The starting design is an antibody Fv that lies across several helices of a kinesin light chain from Rotaria, possibly just one domain of that protein. Each change in binding below is a prediction, and the structures too are computed rather than measured.

Target: MGDYSKALEFYEKSLKIKENALPSNHPSLANSYNNIGAVYNYMGDYSKALEFYEKSHKIYEKALPPNHPHLATSYNNIGQVYNNMGDYSKALEFYEKALSIWQKSLPPSHPHIQSVRNAIDNVRKKM

Starting Fv: VH: EVKLVESGGGLGQPGGSLRLSCATSGFTFGVIVDNWARQPPGKALEWLGFIMSLGDLETTEYSASVKGRFTISRDNSQGILYLQMNTLRAEDSATYYCAREYQARMEYWGQGTSVTVSS VL: DVLMTQTPLSLPVSLGDQASISCRFSQSLVKSKGNTRLEWYLQKSGQSPKLLIYKVSNRASGVPDRFSGSGSGTDFTLKISRVEAEDLGVYYCFQGSHKPKTFGGGTKLEIK

Binder residues carry H: or L: and are numbered sequentially along each chain, without an antibody numbering scheme. Unprefixed residues belong to the target. CDR-H1 stretches from Ala38 and Tyr42 to Trp102 and His112, CDR-H2 covers the stretch from Asp3 to Tyr11, and CDR-H3 hydrogen bonds to Tyr4, Asn41, Tyr42 and Asn84. The light chain meets the target around Asp3, Tyr4 and Lys6.

Here's what H:M52F in CDR-H2 does: it raises predicted affinity by a lot. The methionine touches Tyr4 and Ala7, whereas the phenylalanine initially holds only Ala7. H:Phe29 picks up Thr73, but Tyr4 loses its contacts with H:Glu101, H:Ala104 and L:Arg37. These changes don't explain such a large gain, though a rigid ring may fill the space over the small alanine better. This is now the best design so far.

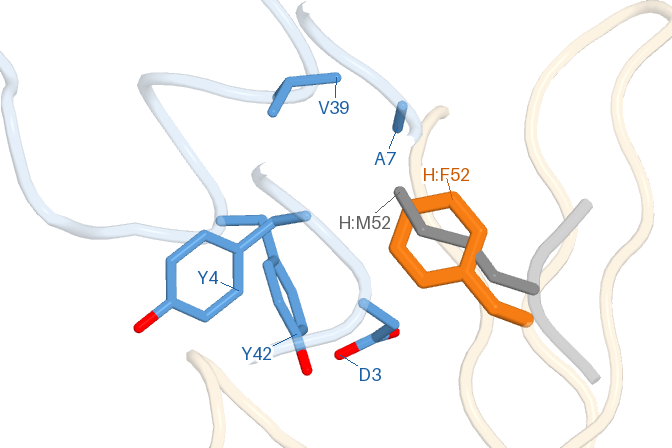
H:M52F near Asp3, Tyr4, Ala7, Val39 and Tyr42, with the old side chain gray, the new one orange and target residues blue. Each close-up shows one of several predicted models, with close polar atoms joined by dashes; some don't hold up in repeat predictions, and the text doesn't count them.

H:L57F, placed in that design, shifts predicted binding favorably and is kept. Like the leucine, this CDR-H2 phenylalanine rests against Ala7, Phe10 and Tyr11, with a hydrogen bond from its backbone to Tyr11. It also reaches Lys6, while H:Phe52 now meets Tyr42. The broader ring probably covers this aromatic patch more fully.

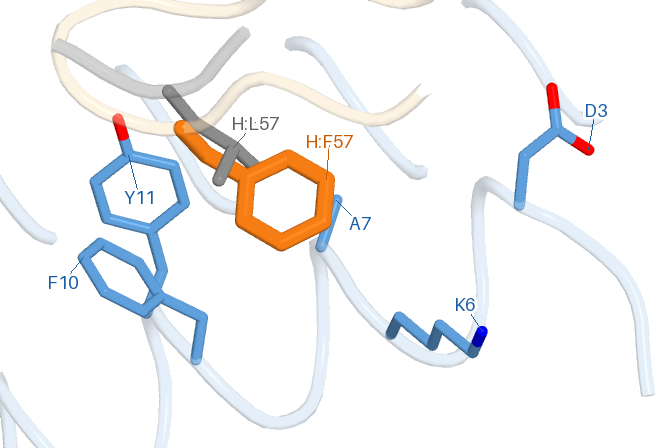
H:L57F with Asp3, Lys6, Ala7, Phe10 and Tyr11.

Together, H:A104V and L:K33D make the Fv bind better in the model, so both carry forward. In CDR-H3, valine keeps the alanine's contact with Tyr42. In CDR-L1, the aspartate grazes Tyr4, where the lysine had no lasting partner. The H:Phe27 backbone also gains a hydrogen bond to Ser115, and H:Gln103 settles against Tyr46. The benefit could come from either substitution or both.

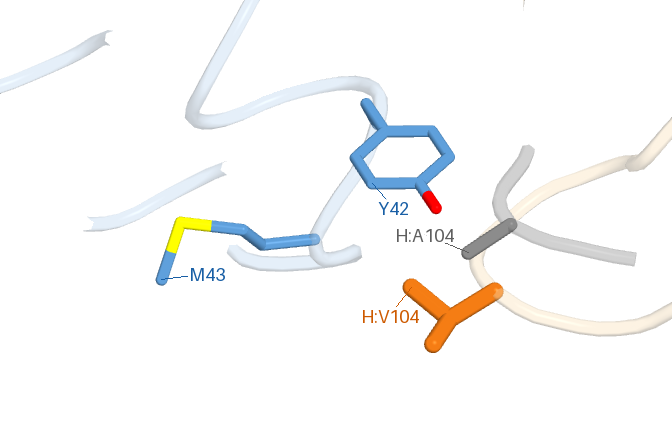
H:A104V beside Tyr42 and Met43.

For H:V31M with H:Y102S, the predicted outcome is a large loss of affinity, and the pair is dropped. The CDR-H1 valine sits against Ala38 and Tyr42; methionine trades Ala38 for Val39, and H:Leu54 loses Ala38 too. In CDR-H3, serine gives up the tyrosine's packing and hydrogen bond with Asn84. New contacts from H:Asp56 to Phe10 and H:Thr59 to Asp3 don't compensate. Crowding near Ala38 and the lost Asn84 contact are both plausible causes.

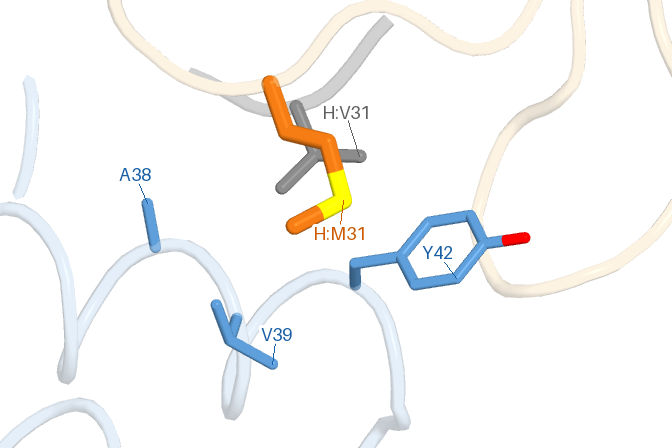
H:V31M with Ala38, Val39 and Tyr42.

Honestly, the H:F50R variant looks like a step backward in predicted binding, so the phenylalanine stays. Both side chains at this CDR-H2 position lie against Asp3, and arginine adds a salt bridge to it. The contacts alone would suggest a gain. Perhaps the bridge doesn't repay the cost of pulling the charges out of water.

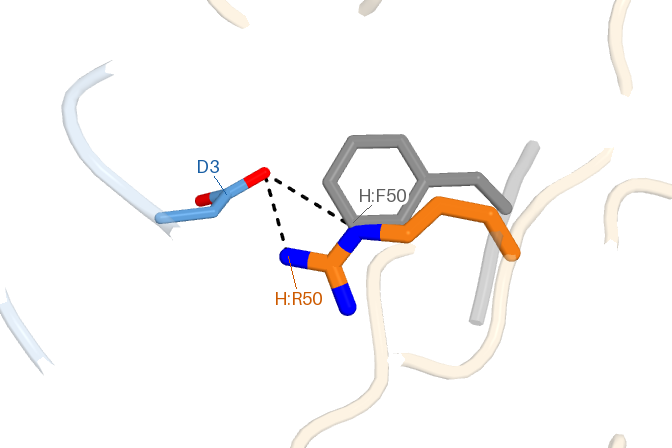
H:F50R next to Asp3.

Here's what H:F52V plus H:Q103L does: it sharply lowers predicted affinity, and neither is kept. In the best design so far, H:Phe52 spans Asp3, Tyr4, Ala7 and Tyr42, and valine holds none of them. The CDR-H3 glutamine hydrogen bonds to Tyr46 and the Asn41 backbone, which leucine cannot do; it leans on Tyr42 and Asn84 instead. H:Val31 also loses Ala38, despite gains from the H:Val104 backbone to Tyr42 and from L:Lys99 to Asp3. Shrinking position 52 probably hurts, given the earlier benefit of phenylalanine, but the lost hydrogen bonds may matter too.

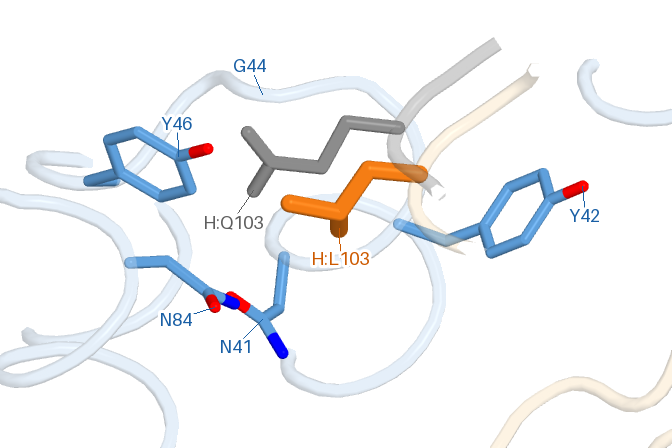
H:Q103L with Asn41, Tyr42, Gly44, Tyr46 and Asn84.

H:V104P and L:D33K, placed in the best design so far, leave predicted binding about where it was and are set aside. Proline touches Tyr42 just as valine does, the restored lysine gives up a faint contact with Tyr4, and H:Gln103 no longer lies against Tyr46. Unless the effects cancel, neither valine nor aspartate seems essential here.

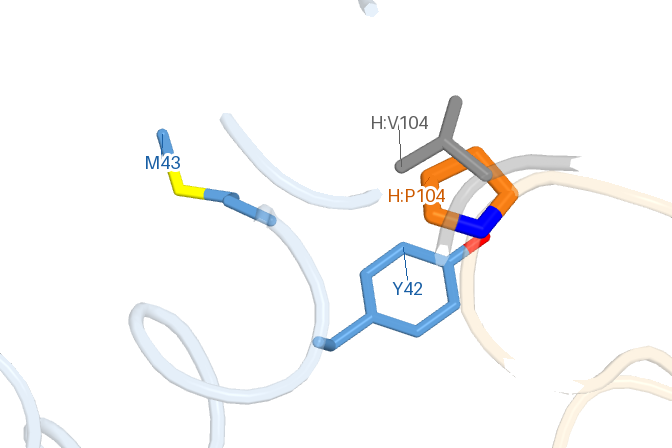
H:V104P beside Tyr42 and Met43.

H:Y102Q with L:K99N makes the Fv bind much the same in the model, so nothing carries forward. Glutamine only brushes Asn84, which the tyrosine both touches and hydrogen bonds to. In CDR-L3, asparagine removes a positive charge near Lys6 and hydrogen bonds to Asp3. Either a loss offsets a gain, or neither site matters much.

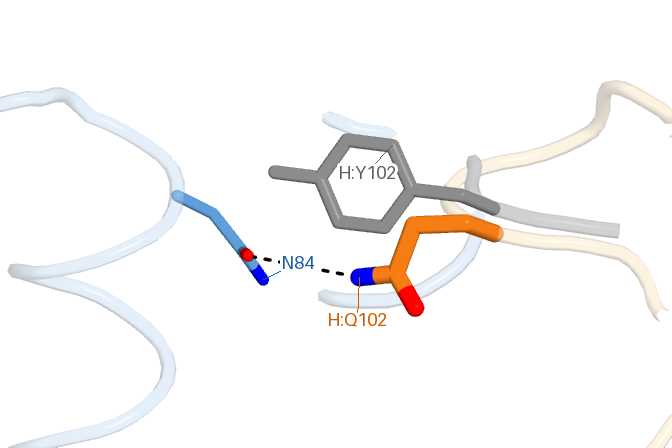
H:Y102Q next to Asn84.

For H:V104L alone, the prediction is essentially no change in affinity, and valine stays. Leucine extends beyond Tyr42 to Tyr4 and Met43, and L:Asp33 sits more firmly against Tyr4. Touching more residues brings no clear benefit, which suggests this position tolerates various nonpolar shapes.

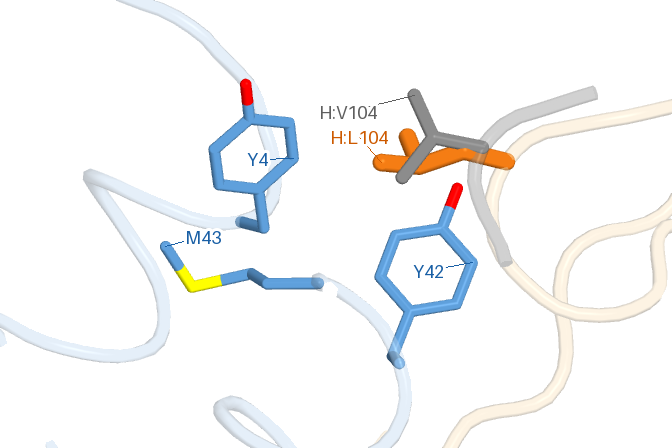
H:V104L with Tyr4, Tyr42 and Met43.

The H:F29H, L:K55H variant looks like a step backward in predicted binding and is dropped. The CDR-H1 phenylalanine nestles among Thr73, Asn76, Trp102 and His112, while the smaller, more polar histidine retains only Thr73. Neither side chain at light-chain position 55, in CDR-L2, holds on to the target. Position 29 is the likelier cause, although this pair doesn't isolate it.

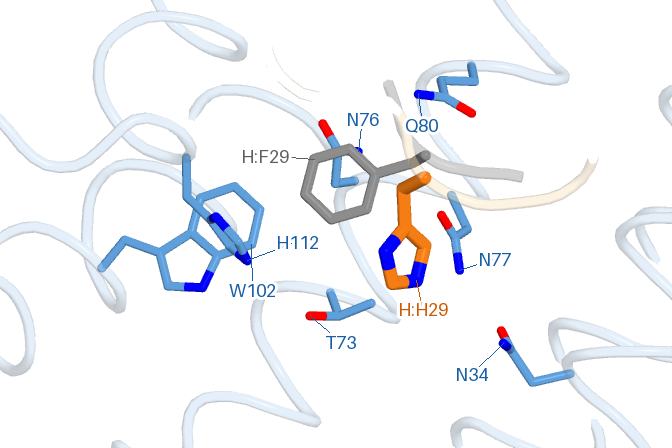
H:F29H with Asn34, Thr73, Asn76, Asn77, Gln80, Trp102 and His112.

Here's what H:F29D does by itself: it lowers predicted affinity, so phenylalanine stays. Aspartate leaves the ring's site altogether, touching Ala38 and hydrogen bonding to Asn41 and Tyr53. H:Phe27 gains Asn76 and Gln80 but loses its bond to Ser115. H:Thr59 picks up Asp3 as H:Phe52 loses it, and H:Leu54 comes off Ala38. As with histidine, a polar side chain seems a poor replacement for a hydrophobic ring against Trp102 and His112.

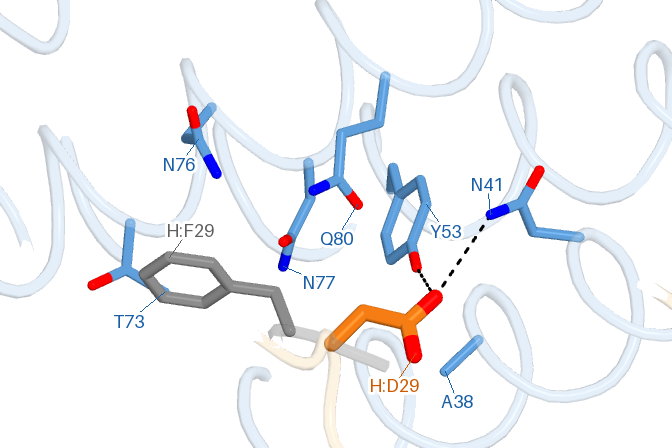
H:F29D with Ala38, Asn41, Tyr53, Thr73, Asn76, Asn77 and Gln80.

H:F50D and L:N35R together shift predicted binding favorably, and this variant becomes the best design so far. In CDR-L1, the asparagine only skims Tyr4, whereas the long arginine lies against Tyr4 and Met43 and hydrogen bonds to the Met43 backbone. The aspartate replaces packing against Asp3 with a nearby like charge, which would normally be unfavorable. However, L:Lys99 now forms a salt bridge with Asp3, and H:Asp56 reaches Phe10. The arginine is the easier explanation, but neither substitution is tested alone. With H:F50R in mind, simple charge matching is a poor guide at position 50.

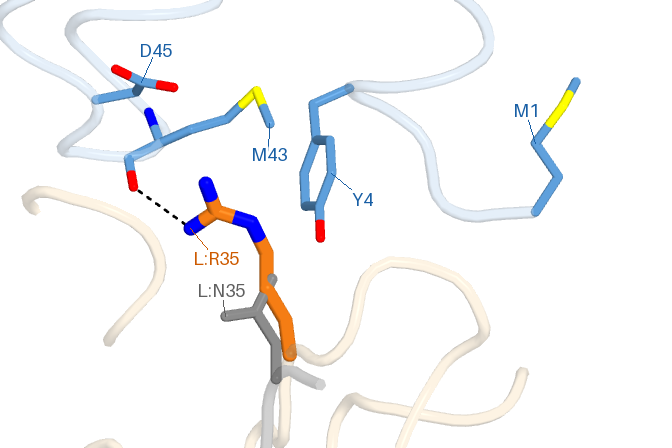
L:N35R with Met1, Tyr4, Met43 and Asp45.

H:V31F with L:D33S makes the Fv bind far worse in the model, and both are discarded. Valine by now fits against Ala38, Val39 and Tyr42. Phenylalanine keeps only Tyr42 of these and reaches toward Tyr4, while H:Phe52 loses Ala7 and Tyr42, as though the rings compete for space. Serine drops the hydrogen bond that L:Asp33 makes to Tyr4 in this background, and H:Thr59 gains Asp3. Both variants that enlarge position 31 fare badly, suggesting a tight site, though each includes a second substitution.

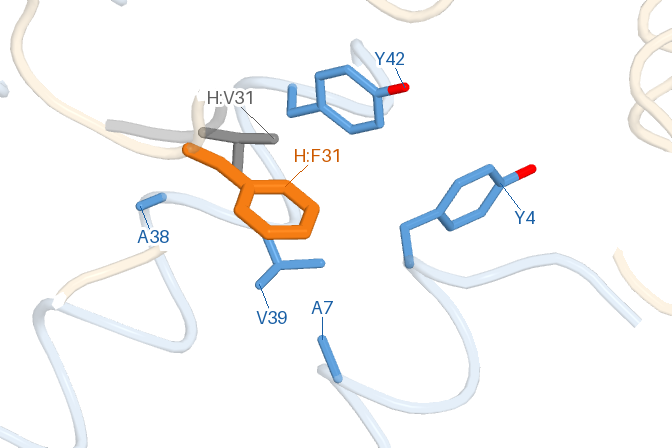
H:V31F with Tyr4, Ala7, Ala38, Val39 and Tyr42.

For H:D56K in CDR-H2, predicted affinity is about unchanged, and the aspartate stays. Lysine loses the contact with Phe10 but preserves the hydrogen bond to Tyr11. That bond comes from the binder's backbone, which may be why reversing the charge matters so little.

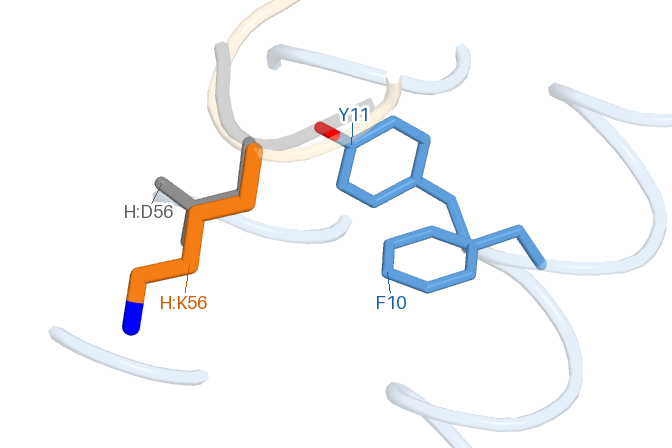
H:D56K beside Phe10 and Tyr11.

The best design overall carries H:F50D, H:M52F, H:L57F, H:A104V, L:K33D and L:N35R. It is predicted to bind far better than the starting Fv, and its interface is modelled with confidence.

Final Fv: VH: EVKLVESGGGLGQPGGSLRLSCATSGFTFGVIVDNWARQPPGKALEWLGDIFSLGDFETTEYSASVKGRFTISRDNSQGILYLQMNTLRAEDSATYYCAREYQVRMEYWGQGTSVTVSS VL: DVLMTQTPLSLPVSLGDQASISCRFSQSLVKSDGRTRLEWYLQKSGQSPKLLIYKVSNRASGVPDRFSGSGSGTDFTLKISRVEAEDLGVYYCFQGSHKPKTFGGGTKLEIK

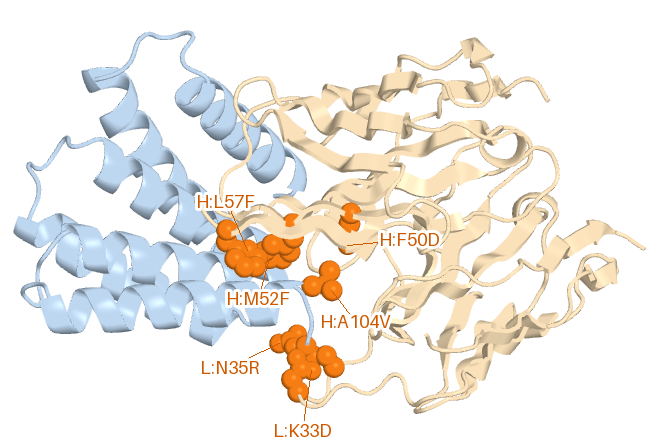
The final complex, with the target pale blue, the binder pale orange and side chains that differ from the start as orange spheres.

For this target, the predictions favor aromatic rings at three heavy-chain positions: H:Phe52 across Tyr4, Ala7 and Tyr42, H:Phe57 over Phe10 and Tyr11, and H:Phe29 against Trp102 and His112. The first two are each supported by a single-substitution gain, and the third by losses when it is replaced. Paired variants also point toward compact H:Val31 against Ala38, Val39 and Tyr42, a hydrogen-bonding H:Gln103 near Asn41 and Tyr46, and L:Arg35, accompanied by H:Asp50, reaching Met43.

Heavy-chain positions 56 and 104 look forgiving. The modelled results argue against polar side chains at heavy-chain position 29 and arginine at 50 and, less directly, against extra bulk at 31 or a small residue at 52. Well-fitted packing appears to count for more here than an added salt bridge.